# Designing a minibinder for a rhodanese-like domain

The target is a rhodanese-like domain-containing protein from Thermodesulfobacteriota.

Target sequence: MAINTGDDEAIDIAIFKKIISQNPDSIQLIDVRDKDEYAAGHFKTAVNIPTDELEKQIKTLSDAKPIVFVCNTGAKSGEAYYMLQDLRPDLKKVQYLDAECTYSADSTYKIQKPK

Starting binder sequence: DRRLARELLRRFLESPEFEEFLFIEAYGPREAISPLFMYLLKKFMRLVAEHMRDPSAVSERQLEEAYEQMMEALEEMIRKYEEMLQ

Folding the sequences together gives this model.
Amino acid sequence: MAINTGDDEAIDIAIFKKIISQNPDSIQLIDVRDKDEYAAGHFKTAVNIPTDELEKQIKTLSDAKPIVFVCNTGAKSGEAYYMLQDLRPDLKKVQYLDAECTYSADSTYKIQKPK
Amino acid sequence: DRRLARELLRRFLESPEFEEFLFIEAYGPREAISPLFMYLLKKFMRLVAEHMRDPSAVSERQLEEAYEQMMEALEEMIRKYEEMLQ
Repeated sequence: MAINTGDDEAIDIAIFKKIISQNPDSIQLIDVRDKDEYAAGHFKTAVNIPTDELEKQIKTLSDAKPIVFVCNTGAKSGEAYYMLQDLRPDLKKVQYLDAECTYSADSTYKIQKPK
Repeated sequence: DRRLARELLRRFLESPEFEEFLFIEAYGPREAISPLFMYLLKKFMRLVAEHMRDPSAVSERQLEEAYEQMMEALEEMIRKYEEMLQ
């Protein structure tokens, strides 16, 4: 049983920035950081599902909109992406943000390419 | 029977590929660690633990498939890391 690795697992950063600034409700933005990190600052429309809780909630994820996972660096959001490929292959529009993200308490943020 | 689970775990932990993973984790750049490998590693370790608790809950075929998927991803991660060094 092979996990689908797809060609477009990582969302284009410029496209992501455009979505969150202009039409954030067009995607399901899932923040996979710990509850404390999310509480300290997060993307305005993001829902928090920490990676250690994601499998438990995997069945409730909807196919109505594309899913984009975010975290601090792309590491945990990438793991979440592959978990969905394995456990919910029916969800066809799933990506993760492979970027360094800094979050502020006023819901402002900074997104930078890794390295 | 828990023998296969023990053997696969031992084979992984004693493999040169696992030693290389530990080196990359300790000294390499963060982007060299593959999220796919990390997911499959965690899945394999969970399946081993479940099988050790109850051999009927996780089949030997599931263990072998998880092991093979994990090792394939690890080999790919190592290959990509070596390409980064060039």

All structures and binding effects described here are computed predictions that only experiments could confirm.

## Helix 3 and the loop before it

Design 1 makes the edit L36E in helix 3 of the binder, and the result is a large predicted loss. L36 rests against the ring of target Y82, whereas the glutamate variant cannot be placed on the target with confidence. A carboxylate is probably a poor partner for that ring, especially on a target helix that also carries the acidic E79 and D86. The starting design remains the incumbent, the best design so far and the base for further edits.

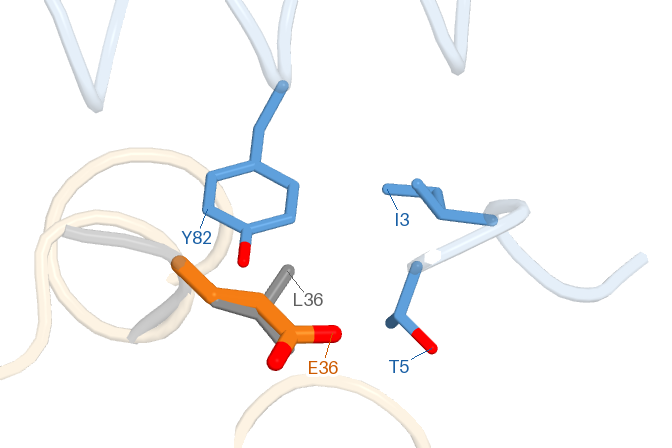
L36E is laid onto the earlier pose near target I3, T5 and Y82, with the old side chain gray, the new one orange and target residues blue. Dashes in these pictures mark polar contacts in a single prediction; the discussion ignores those that don't recur across predictions.

Design 2 combines E31L, L36I, K42R and Q69R, and the modelled interface deteriorates sharply. In the incumbent, loop residue E31 touches target K115, L36 meets target Y82, K42 forms a salt bridge with target E79, and Q69 in helix 4 grazes target M1. The variant has no reliable pose, so the damage cannot be traced to a particular edit, and none is kept.

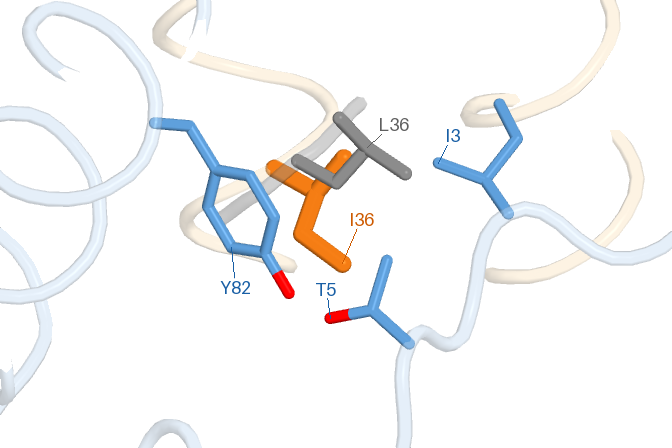
The binder edit L36I is shown with target I3, T5 and Y82.

Design 3, with M38I, L40Y, Q62E and E75R, is predicted to be strongly deleterious. On helix 3, M38 originally lies against target E79 and L40 against target I3, while Q62 and E75 in helix 4 make no lasting contact. A branched isoleucine or a bulky tyrosine might fit poorly, but no dependable complex emerges to show this. The incumbent stands.

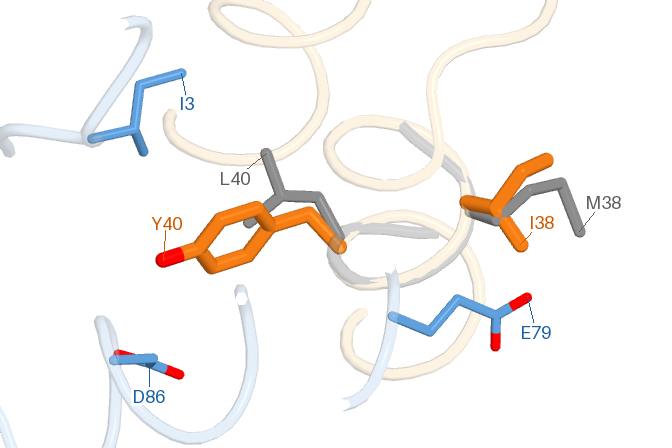
The binder edits L40Y and M38I appear with target I3, E79 and D86.

Design 4 introduces E31R alone and gives a predicted gain. Both side chains lie against target K115, so that contact does not explain the difference. One plausible reason is electrostatic: target D98 is nearby, and a positive side chain may suit this neighbourhood better than a negative one. E31R is carried forward in the new incumbent.

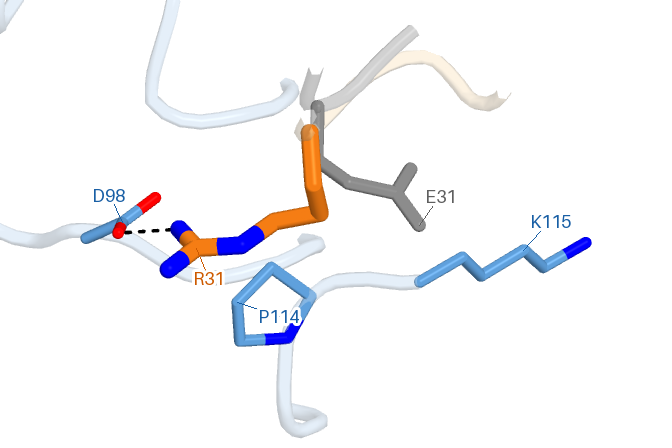
The binder edit E31R is shown with target D98, P114 and K115.

Design 5 tests L36K, which is predicted to be neutral. In the current incumbent, L36 touches target I3 and Y82. Lysine keeps only the Y82 contact, and a salt bridge between binder R46 and target E55 also disappears. The hydrocarbon stem of lysine can presumably stand in for leucine against the ring, without the negative charge that glutamate brings. The edit is not adopted from this design.

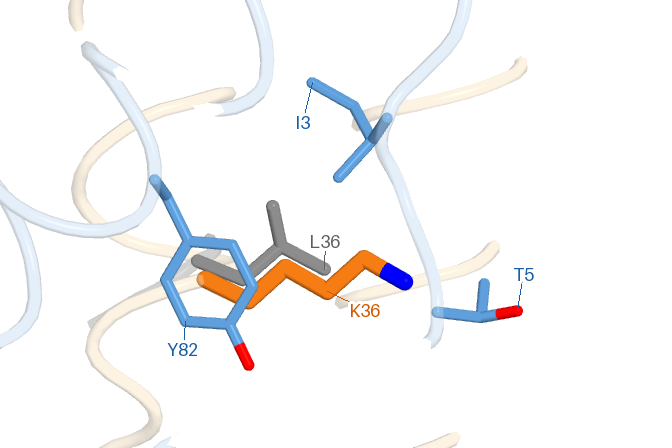
The binder edit L36K appears beside target I3, T5 and Y82.

## Polar contacts and the supporting helices

Design 6 brings together R31E, Y39L, R46D and Q69S, for a large predicted loss. The incumbent's Y39, on helix 3, nestles against target Y82, M83 and D86 and hydrogen bonds to D86, which a leucine side chain cannot do. R46D turns the partner of target E55 into a like charge, R31E undoes the earlier gain, and Q69S alters a marginal contact with target M1. Several of these could contribute, but the variant's placement is too uncertain to say, and all are discarded.

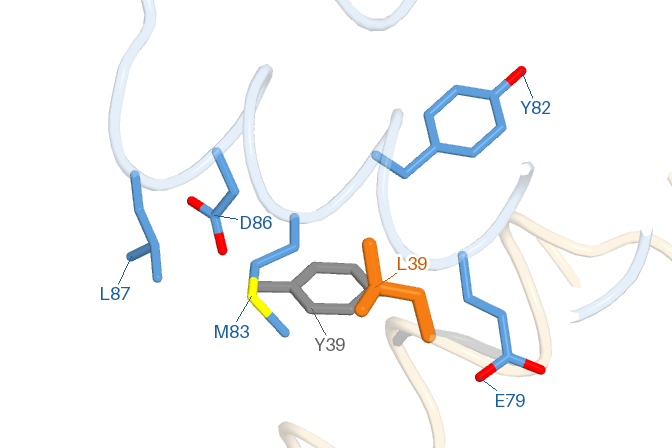
The binder edit Y39L is laid onto the earlier pose among target E79, Y82, M83, D86 and L87.

With R30M, L36F, L40A and R46M in design 7, the modelled interface deteriorates greatly. Binder R30, in the loop, lies against target T73, hydrogen bonds to its backbone and forms salt bridges with target D98 and E100. Methionine preserves only the packing against T73. R46M removes the bridge to target E55, L40A gives up a faint touch on target M1, and F36 retains leucine's contacts with target I3 and Y82. The lost polar contacts are the likeliest cause, although no edit is isolated. The incumbent is unchanged.

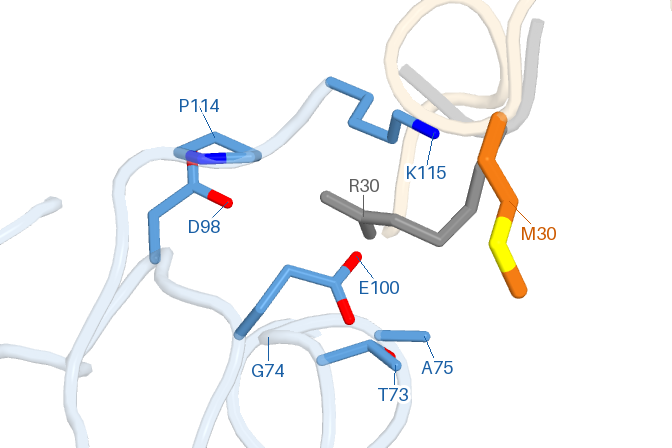
The binder edit R30M is shown with target residues including T73, D98 and E100.

Design 8 carries L9A, E25R, Y27D and L36K, and the modelled interface improves. Binder position 9 in helix 1 and positions 25 and 27 in helix 2 have no persistent contact with the target before or after. K36 again keeps target Y82 and lets go of target I3, so the contacts offer no explanation. Because L36K alone is neutral, the other edits probably contribute, perhaps through the binder's fold or its overall charge. All four pass into the new incumbent.

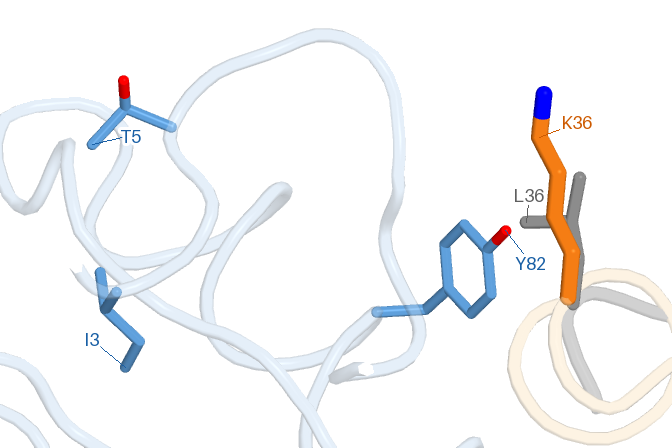
The binder edit L36K is drawn with target I3, T5 and Y82.

## The target helix from G78 to D86

Design 9 makes the single edit Y39R, with a large predicted loss. Tyrosine spans target E79, Y82, M83 and D86 and hydrogen bonds to D86. Arginine still reaches target Y82 and M83 and forms a salt bridge with D86, but it no longer touches E79. The ring apparently fills this site in a way that a flexible chain cannot, even with a complementary charge. A new salt bridge is therefore no guarantee of a better design, and Y39 stays.

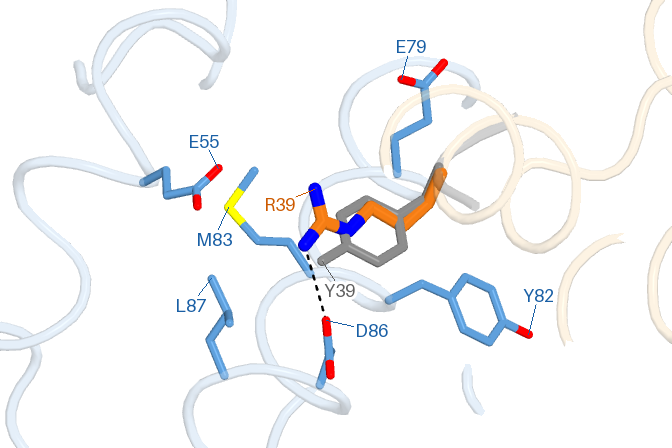
The binder edit Y39R appears with target E55, E79, Y82, M83, D86 and L87.

In design 10, K43I is predicted to be deleterious. K43 sits one helical turn beyond Y39 and forms a salt bridge with target D86, whereas the shorter, uncharged isoleucine makes no stable contact. A backbone hydrogen bond appears between binder R31 and target K115, but it seems not to compensate for the missing charge pair. The incumbent keeps K43.

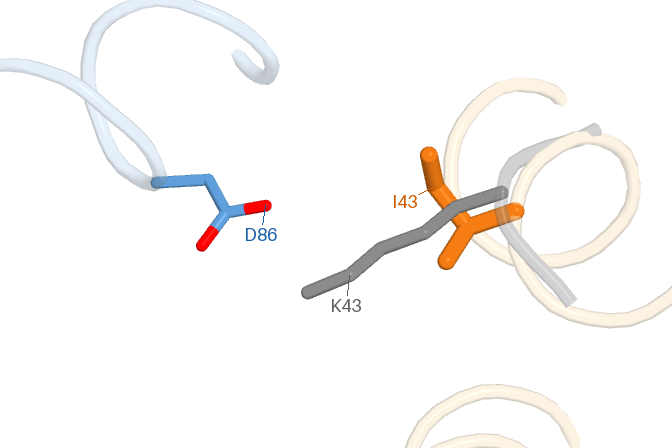
The binder edit K43I is shown with target D86.

Design 11 combines F21A, P35A, K42R and A57K and is predicted to be strongly deleterious. P35, early in helix 3, fits against target G78, E79 and Y82, and alanine loses the E79 contact. R42 preserves the salt bridge to target E79, while binder positions 21 in helix 2 and 57 in a loop remain without regular target contacts. The binder also shifts on the target, and its R30 loses both the packing against target T73 and the bridge to target E100. Removing a rigid proline or a large phenylalanine may change how the binding surface is presented, but their effects cannot be separated. None of the edits is retained.

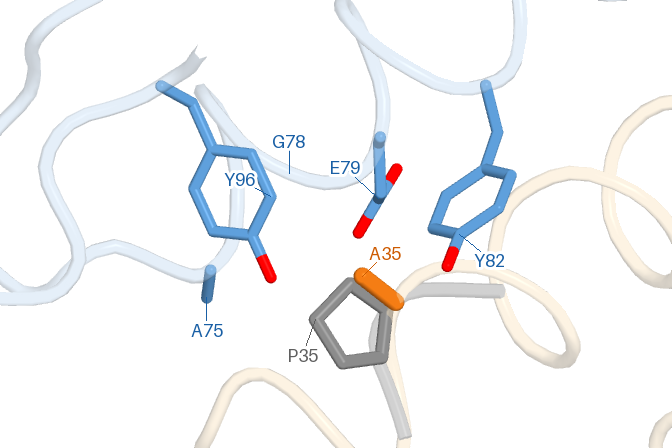
The binder edit P35A is drawn among target A75, G78, E79, Y82 and Y96.

## Around target K115 and Y82

Design 12 tests R31M and yields a predicted loss. Methionine does not maintain arginine's contact with target K115, and the neighbouring binder residue R30 stops packing against target T73. This suggests that a long side chain is not enough at position 31, and that an edit here can unsettle the adjacent part of the loop. R31 remains.

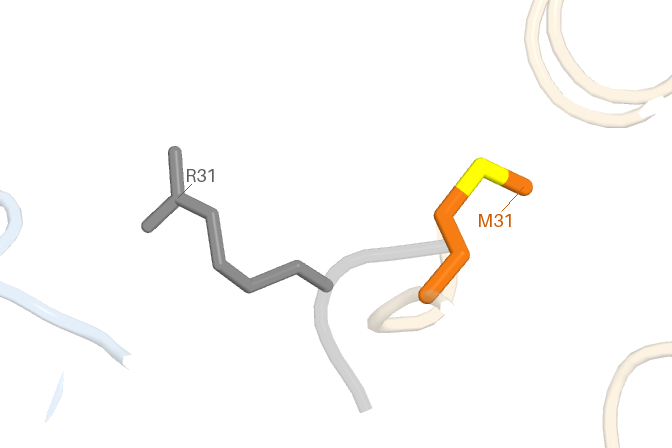
The edit R31M is shown with the old binder laid onto the new pose.

Design 13 makes the edit K36E, and the modelled interface deteriorates severely. K36 lies against target Y82, but with glutamate no convincing bound arrangement is found. The same happens in design 1, where glutamate replaces leucine. Seeing this in two backgrounds strengthens the inference that negative charge is unwelcome at this position, and the edit is dropped.

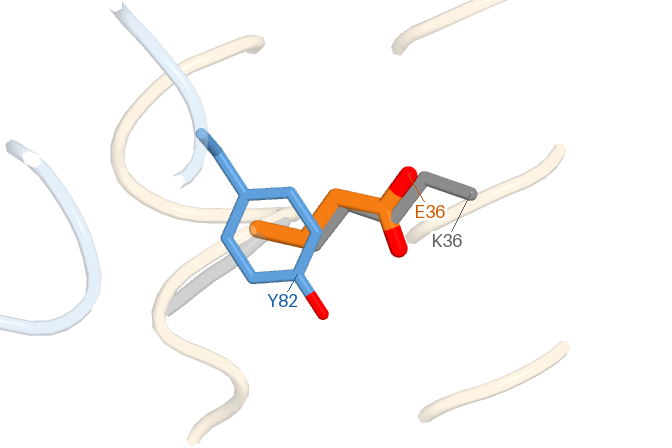
The binder edit K36E is laid onto the earlier pose beside target Y82.

Design 14 applies R31E, which is predicted to be deleterious. Either residue touches target K115, so once more the contacts do not account for the outcome. The result mirrors design 4. Arginine outperforms both acidic glutamate and neutral methionine here, which is consistent with a preference for positive charge near target D98. The incumbent holds.

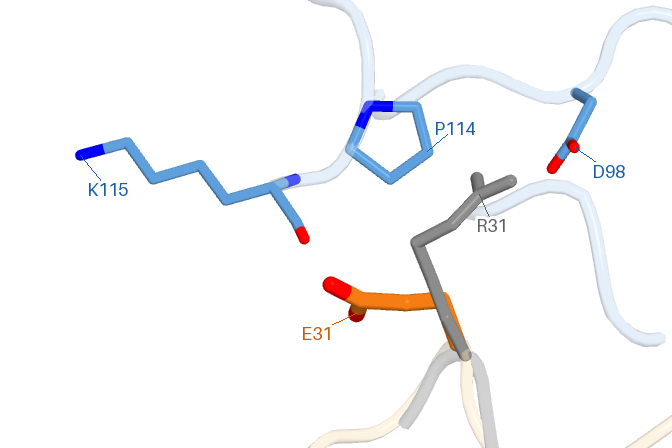
The binder edit R31E appears with target D98, P114 and K115.

The edit K36I in design 15 brings a predicted loss. Isoleucine still contacts target Y82, but binder P35 no longer rests against target E79. Since leucine and lysine perform alike in design 5, hydrophobicity alone is unlikely to be what this position needs. Isoleucine branches closer to the backbone than either, which may disturb how helix 3 sits on the target. K36 is kept.

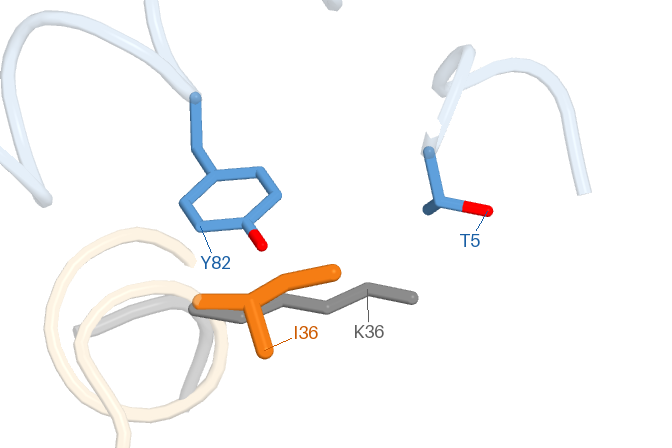
The binder edit K36I is shown with target T5 and Y82.

Design 16 joins R30L, K36W, Y39V and R46I, and the outcome is a large predicted loss. Leucine cannot reproduce the polar bonds from R30 to target T73, D98 and E100, and valine lacks both the ring of Y39 and the hydroxyl that meets target D86. Tryptophan adds bulk beside target Y82, while R46 has only a glancing contact with target E55 in this incumbent. With no trustworthy pose for the variant, any blame remains a chemical inference. The edits are set aside.

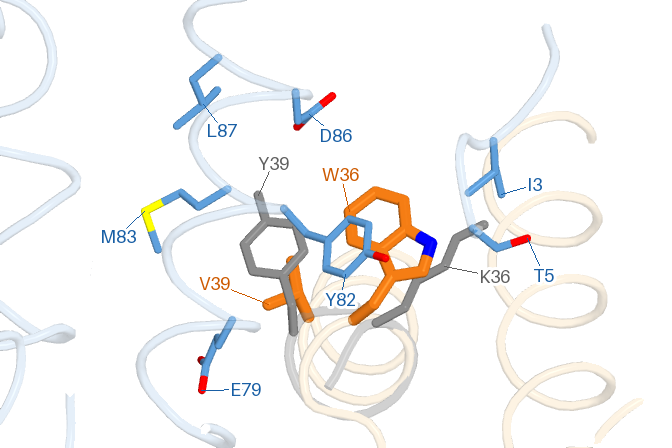
The binder edits Y39V and K36W appear with target residues including E79, Y82, M83 and D86.

## The interface as a whole

The best design overall is design 8, which differs from the start by L9A, E25R, Y27D, E31R and L36K. It shows a large predicted gain over the starting binder, and its interface is modelled with confidence.

Final binder sequence: DRRLARELARRFLESPEFEEFLFIRADGPRRAISPKFMYLLKKFMRLVAEHMRDPSAVSERQLEEAYEQMMEALEEMIRKYEEMLQ

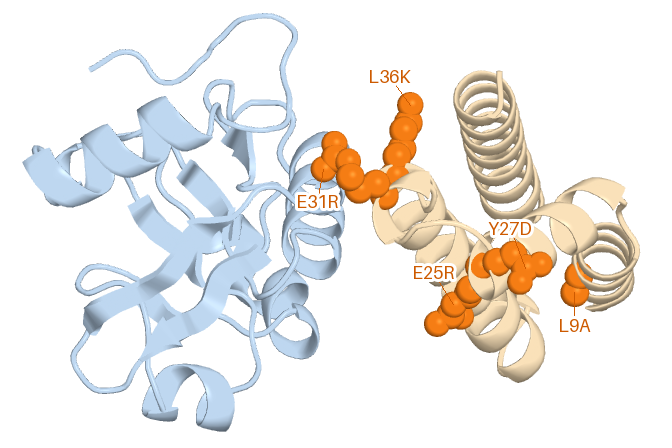
The final complex is shown with the target pale blue, the binder pale orange and the side chains that differ from the start as orange spheres.

The predictions favor a binder that fits closely around target Y82 and offers positive side chains to the surrounding acidic residues. In the binder's loop, R30 reaches the backbone of target T73 and the carboxylates of target D98 and E100, although its importance is inferred only from contacts and combined edits. The case for arginine at position 31, beside target K115, rests on single edits.

On helix 3, the predictions favor tyrosine at position 39, where it combines broad packing with a hydrogen bond to target D86, and lysine at position 43 to pair with the same aspartate. Position 36 accepts lysine or leucine against target Y82. Binder P35 covers target G78, E79 and Y82, while M38 packs against target E79 and K42 forms a salt bridge with it, though none of these three is tested alone.

The edits to avoid, according to the models, are glutamate or isoleucine at binder position 36, glutamate or methionine at 31, arginine at 39 and isoleucine at 43. Of these, placing glutamate beside target Y82 and exchanging the ring of Y39 for arginine carry the largest predicted costs.